A lone phenylalanine, the only aromatic residue in the site, sits on a helix of our target, a Uma2 family endonuclease from Acidobacteriota. Around it lie a short strand and several loops. The structures and outcomes that follow are predictions from a model: plausible, but never checked by experiment.

Target: MSAVLDLPRIIEKRNVALSSVKKFVALALEEEIPITLLPVSWETYEEILTERNGTHNPRFFYHDGKLLIMPTSLEHEAIIYFLELFINFVTVEWQINCTGFRSATFQREDIEDGFEPDSCFYFGENEAKMLGKKRFDGLQDPPPDLVIEVDITSLSDVRFETFALFGVPEIWRFYDEKMQILKLEKGKYEIAEKSLALPLVVAEKLTEFIYESVNINRLEWIGKVRDWAKSVK

Starting binder, an 84-residue helical minibinder: DAEDILMQYQLLILLIAQKIEEYSKGDDPKSKLIAKKLDKLMKKAFKKYKKFLDKANKGGLSEDDIKEAKQEIKDIVDEVEEIQ

Each candidate is built on and compared with the reference, the best design so far. Changes are always in the binder.

## Candidate 1: positions 15, 43 and 57

We begin with p.Leu15Ala, p.Lys43Arg and p.Asn57Met. Leu15, in helix 1, touches target Leu7. In helix 2, Lys43 has no lasting partner and Asn57 meets target Thr153.

With these changes, the binder is predicted to outperform the reference, and all three are kept. Ala15 rests on target Ile10 and Ile11, Arg43 stays unpaired, and Met57 spans the target loop from Ile152 to Leu155. Binder Leu11 leaves target Pro8 and Ile11. No single change can take the credit.

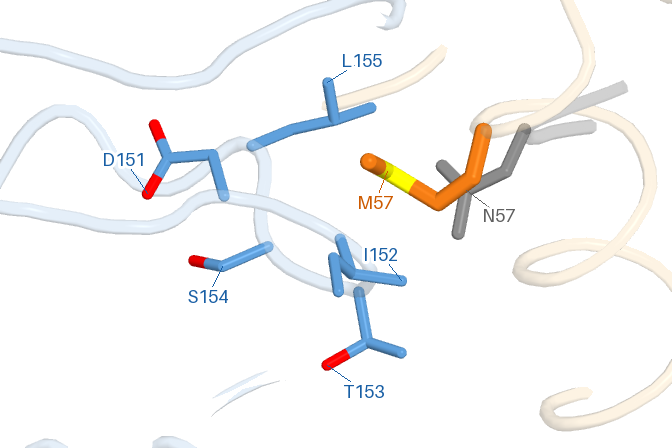
p.Asn57Met beside target Ile152 to Leu155, with the old side chain gray, the new one orange and target residues blue. Dashes in these pictures mark polar contacts in a single prediction; the description keeps to bonds found in a majority of the models.

## Candidate 2: position 11

The change p.Leu11Ala shortens a helix 1 leucine that now lies against target Leu7.

This variant behaves in the model as a compromised binder and is dropped. Ala11 only grazes target Ile11; a methyl group is probably too short to fill the space beside this hydrophobic loop.

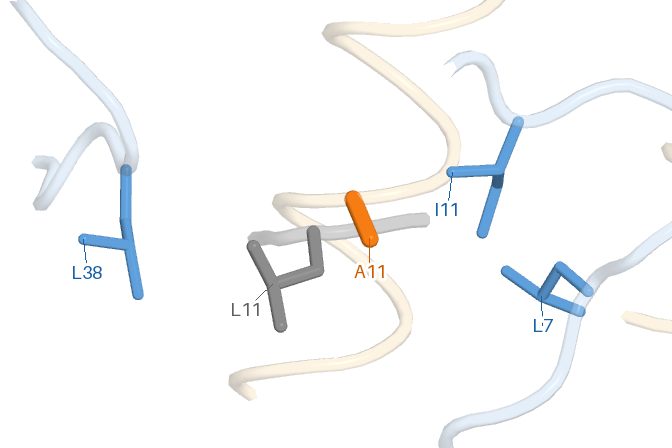
p.Leu11Ala with target Leu7, Ile11 and Leu38.

## Candidate 3: position 13

Next, p.Ile13Leu swaps isomers at a helix 1 position touching the target's phenylalanine, Phe24.

This change greatly improves predicted affinity and enters the reference. Leu13 still meets Phe24, but the binder shifts: its Met42 reaches that ring, Asp39 forms a salt bridge with target Lys23, and Leu11 regains target Ile11. Binder Glu21 loses hydrogen bonds to target Ser19 and Ser20. Leucine branches farther from the backbone, which may let both helices settle around the ring.

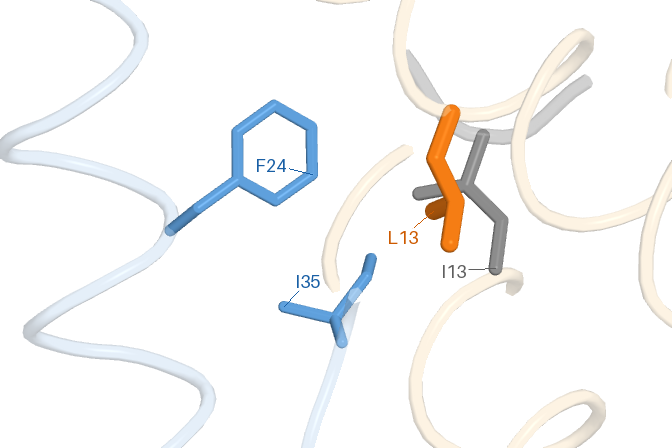
p.Ile13Leu with target Phe24 and Ile35.

## Candidate 4: position 73

In helix 3, p.Ile73Met replaces a residue with no consistent target contact.

Placed in the reference, it leaves modelled binding about where it was and is not kept. Met73 reaches target Leu5, and binder Met42 adds target Lys23. Touching the target's N-terminal loop here apparently adds little.

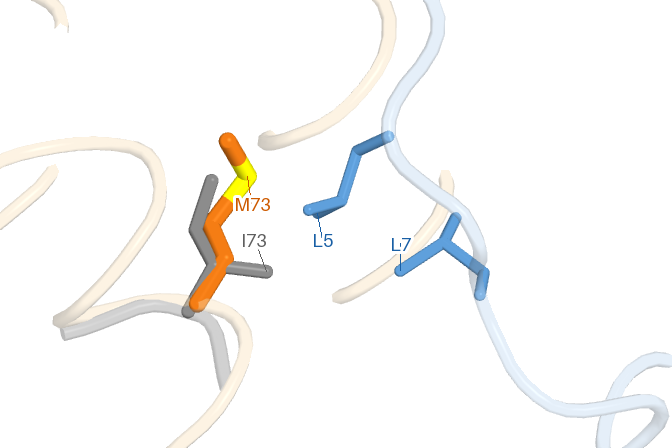
p.Ile73Met with target Leu5 and Leu7.

## Candidate 5: position 49

Consider p.Tyr49Ile in helix 2. The tyrosine lies on target Ile33 and Ile35 and hydrogen-bonds to the backbone of Pro34 between them.

Predicted affinity falls sharply relative to the reference, which stands. Ile49 retains only Ile33, and binder Lys50 loses its salt bridge to target Glu31. Isoleucine lacks both tyrosine's reach and its hydroxyl, and either may matter.

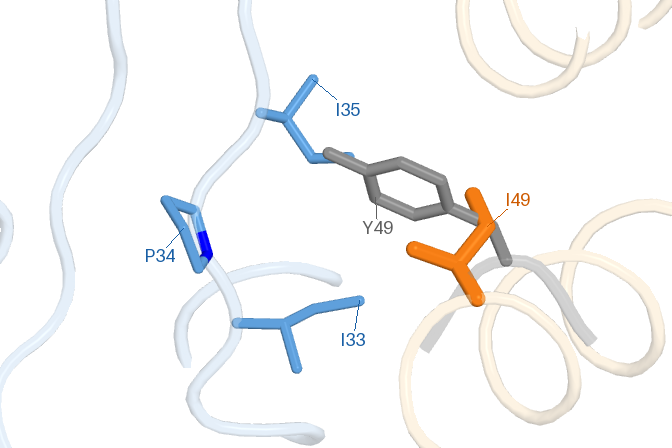
p.Tyr49Ile with target Ile33, Pro34 and Ile35.

## Candidate 6: positions 46 and 49

Here p.Phe46Leu accompanies p.Tyr49Trp. Phe46, also in helix 2, nestles among target Leu27, Ala28, Glu31, Ile33 and Ile35; Tyr49 has the contacts just described.

With both in place, the binder is predicted to underperform the reference badly, so neither stays. Leu46 keeps only Leu27 and Glu31. Trp49 covers both isoleucines but misses the Pro34 hydrogen bond. An underfilled pocket, the missing bond, or both could be responsible.

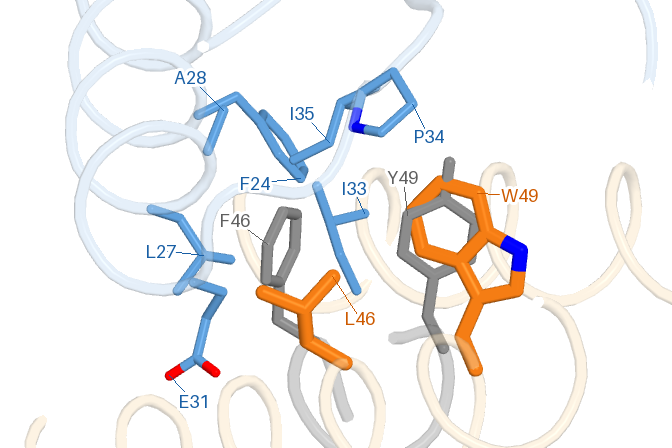
p.Phe46Leu and p.Tyr49Trp with target Leu27, Glu31, Ile33, Pro34 and Ile35.

## Candidate 7: positions 11 and 50

Now take p.Leu11Val with p.Lys50Tyr. Leu11 touches target Ile11. Lys50, in helix 2, lies along target Ile33 and holds Glu31 by a salt bridge and a hydrogen bond to its backbone.

The variant behaves as a severely compromised binder in the model and is discarded. Val11 meets Leu7 instead, Tyr50 keeps only Ile33, and salt bridges to target Arg14 and Lys23 vanish too. Lost charge pairing plausibly contributes, though the smaller valine may share the blame.

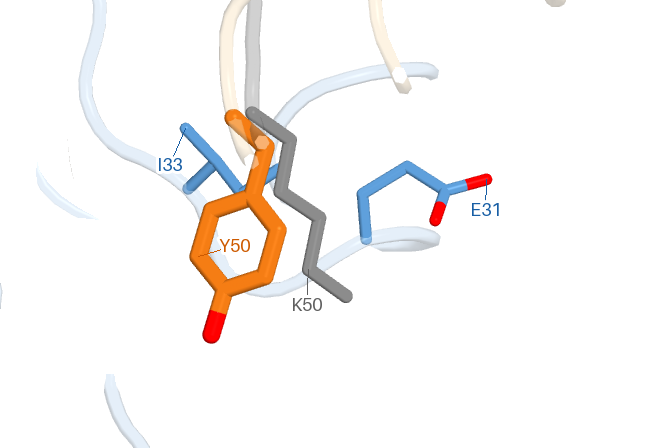
p.Lys50Tyr with target Glu31 and Ile33.

## Candidate 8: positions 10 and 12

Both p.Gln10Glu and p.Leu12Thr fall in helix 1. Gln10 touches target Ile35 and hydrogen-bonds to the Thr36 backbone, while Leu12 touches target Leu7.

The pair improves predicted affinity and is carried forward. Glu10 keeps Ile35 without the hydrogen bond, and Thr12 just brushes target Pro8. These sparser contacts do not explain the gain.

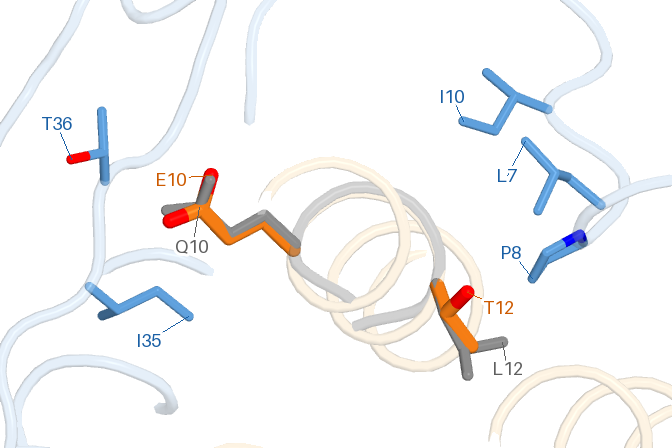
p.Gln10Glu and p.Leu12Thr with target Leu7, Pro8, Ile35 and Thr36.

## Candidate 9: positions 6, 13 and 49

This candidate combines p.Leu6Ala, p.Leu13Ile and p.Tyr49Asp. Leu6, in helix 1, touches target Leu155; Leu13 touches Phe24; Tyr49 engages Pro34 and Ile35.

Together they shift modelled binding very unfavorably and are rejected. The model finds no reliable placement for the binder, so new contacts cannot be read. Undoing candidate 3 and putting a charge against a hydrophobic surface are both suspects, as is shortening Leu6.

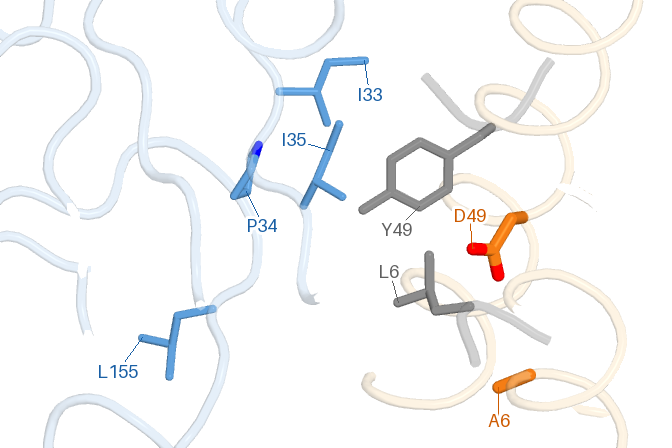
p.Tyr49Asp and p.Leu6Ala with target Ile33, Pro34, Ile35 and Leu155.

## Candidate 10: positions 12 and 57

The changes p.Thr12Leu and p.Met57Asn restore starting residues. Thr12 skims target Pro8, and Met57 touches target Ile152 and Thr153.

Predicted affinity roughly matches the reference, which we retain. Leu12 recovers Leu7, Asn57 touches only Thr153, and binder Glu10 leaves target Ile35. Either both positions are tolerant or the effects cancel.

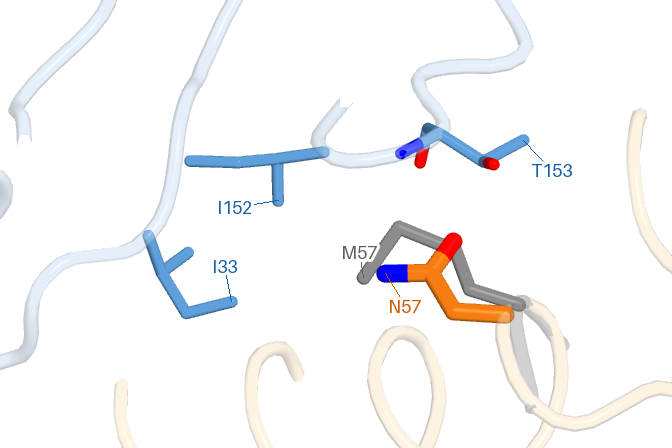
p.Met57Asn with target Ile152 and Thr153.

## Candidate 11: position 21

With p.Glu21Pro we alter a helix 1 residue that only lightly touches target Arg14, Ala17, Ser19 and Ser20.

The binder is predicted to fall far short of the reference, and the change is dropped. Pro21 makes no lasting contact. So little is lost directly that the backbone is a likely cause: proline lacks the amide hydrogen that a helix uses for bonding.

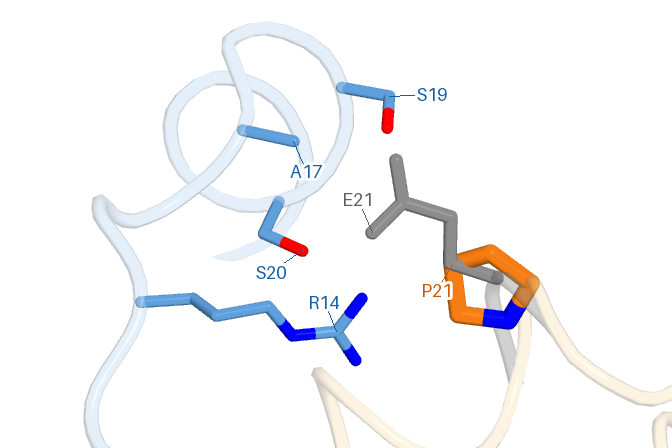
p.Glu21Pro with target Arg14, Ala17, Ser19 and Ser20.

## Candidate 12: position 43

The change p.Arg43Met removes an arginine that by now forms a salt bridge with target Glu30.

The model treats this variant as a much poorer binder, so Arg43 stays. Met43 lies on target Leu27, while binder Phe46 loses target Ala28 and binder Lys47 loses target Glu31. A positive charge may suit this acidic end of the target helix, or methionine may disturb the neighboring packing.

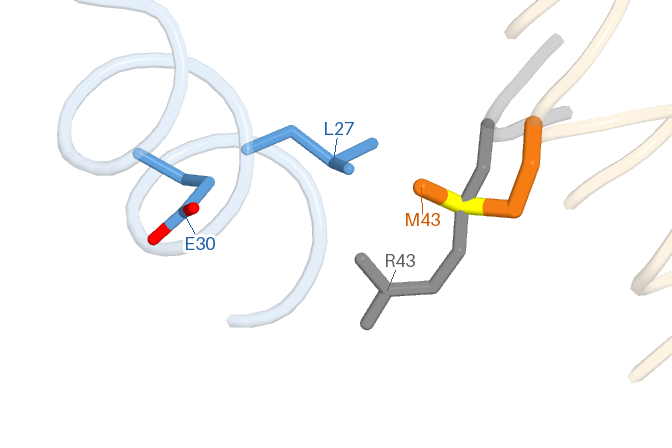
p.Arg43Met with target Leu27 and Glu30.

## Candidate 13: position 14

In helix 1, p.Leu14Val trims a side chain resting on target Val16.

It improves predicted affinity and joins the reference. Val14 touches both Val16 and Leu37, binder Glu10 hydrogen-bonds to the target's Thr36 backbone, and binder Glu3 reaches target Leu155. The smaller residue may seat the helix closer to the strand. The Arg43 salt bridge disappears, so that bond alone probably does not explain candidate 12.

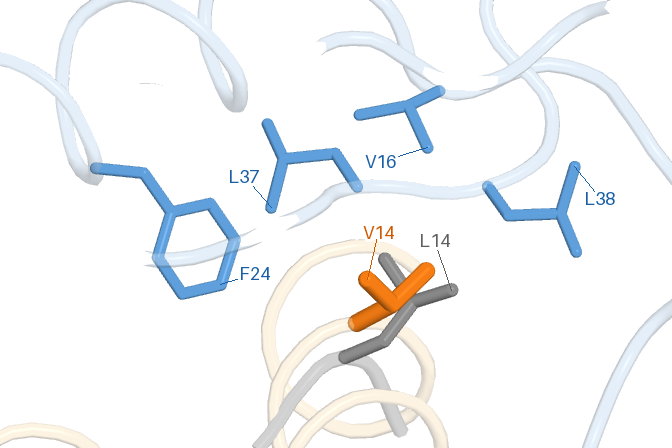
p.Leu14Val with target Val16, Phe24 and Leu37.

## Candidate 14: position 46

Next comes p.Phe46Lys. The binder's ring now touches target Phe24, Leu27, Ala28, Glu31, Ile33 and Ile35.

This change shifts predicted binding very unfavorably and is not kept. No trustworthy bound arrangement emerges. Lysine probably cannot fill this largely hydrophobic pocket, and burying its charge would be costly even with Glu31 nearby.

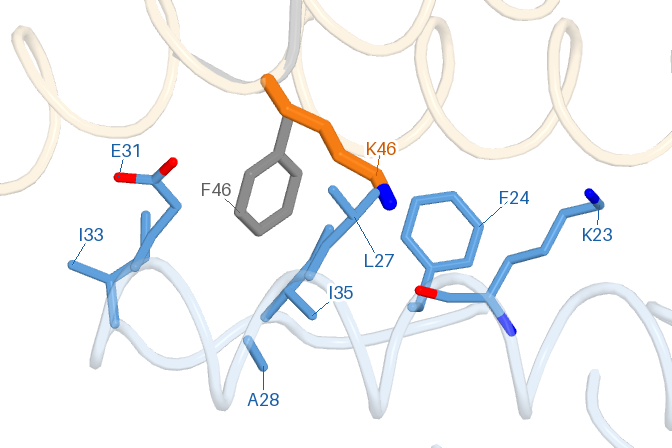
p.Phe46Lys overlaid on the reference pose, with target Phe24, Leu27, Ala28, Glu31, Ile33 and Ile35.

## Candidate 15: position 10

The change p.Glu10Arg reverses the charge of a residue that touches target Ile35 and Thr36 and bonds to the latter's backbone.

Computed affinity is about level with the reference, so Glu10 stays. Arg10 keeps both packing contacts but not the hydrogen bond, and binder Val14 trades target Leu37 for Phe24. Packing along the strand seems to matter more here than the sign of the charge.

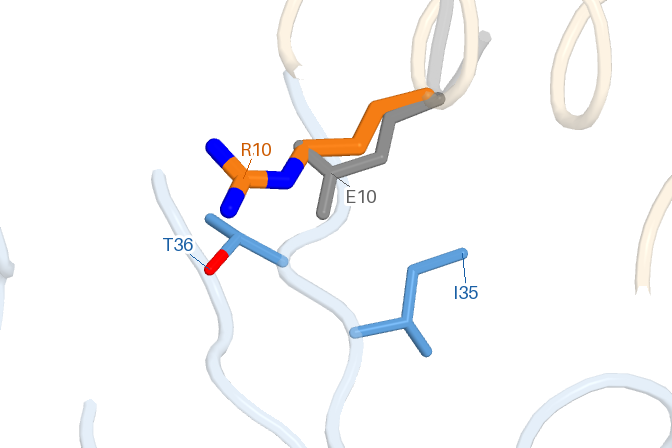
p.Glu10Arg with target Ile35 and Thr36.

## What the predictions favor

The best design is candidate 13, predicted to bind far better than the start, with a confidently modelled interface. It carries p.Gln10Glu, p.Leu12Thr, p.Ile13Leu, p.Leu14Val, p.Leu15Ala, p.Lys43Arg and p.Asn57Met.

Final binder: DAEDILMQYELTLVAIAQKIEEYSKGDDPKSKLIAKKLDKLMRKAFKKYKKFLDKAMKGGLSEDDIKEAKQEIKDIVDEVEEIQ

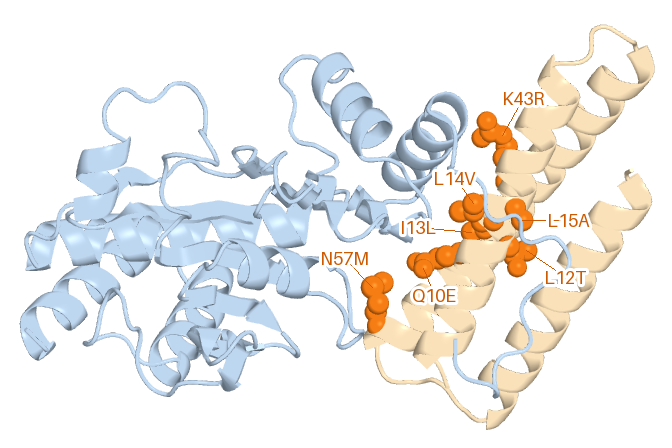
The final complex, with the target pale blue, the binder pale orange and side chains that differ from the start as orange spheres.

The predictions favor a closely fitted hydrophobic center. On binder helix 1, that means leucine at 13 against target Phe24, compact valine at 14 against Val16 and Leu37, and leucine at 11 beside Ile11. On helix 2, they favor phenylalanine at 46 in the pocket between the target's helix and strand, and tyrosine at 49, whose hydroxyl can reach the Pro34 backbone.

At the rim, they favor keeping binder Arg43 and Lys50 near target Glu30 and Glu31, although Lys50 is never tested alone. Positions 10 and 73 appear tolerant, as perhaps do 12 and 57. The predictions argue against shrinking binder residues 11, 46 or 49, putting charge at 46 and probably 49, and placing proline in helix 1 at position 21.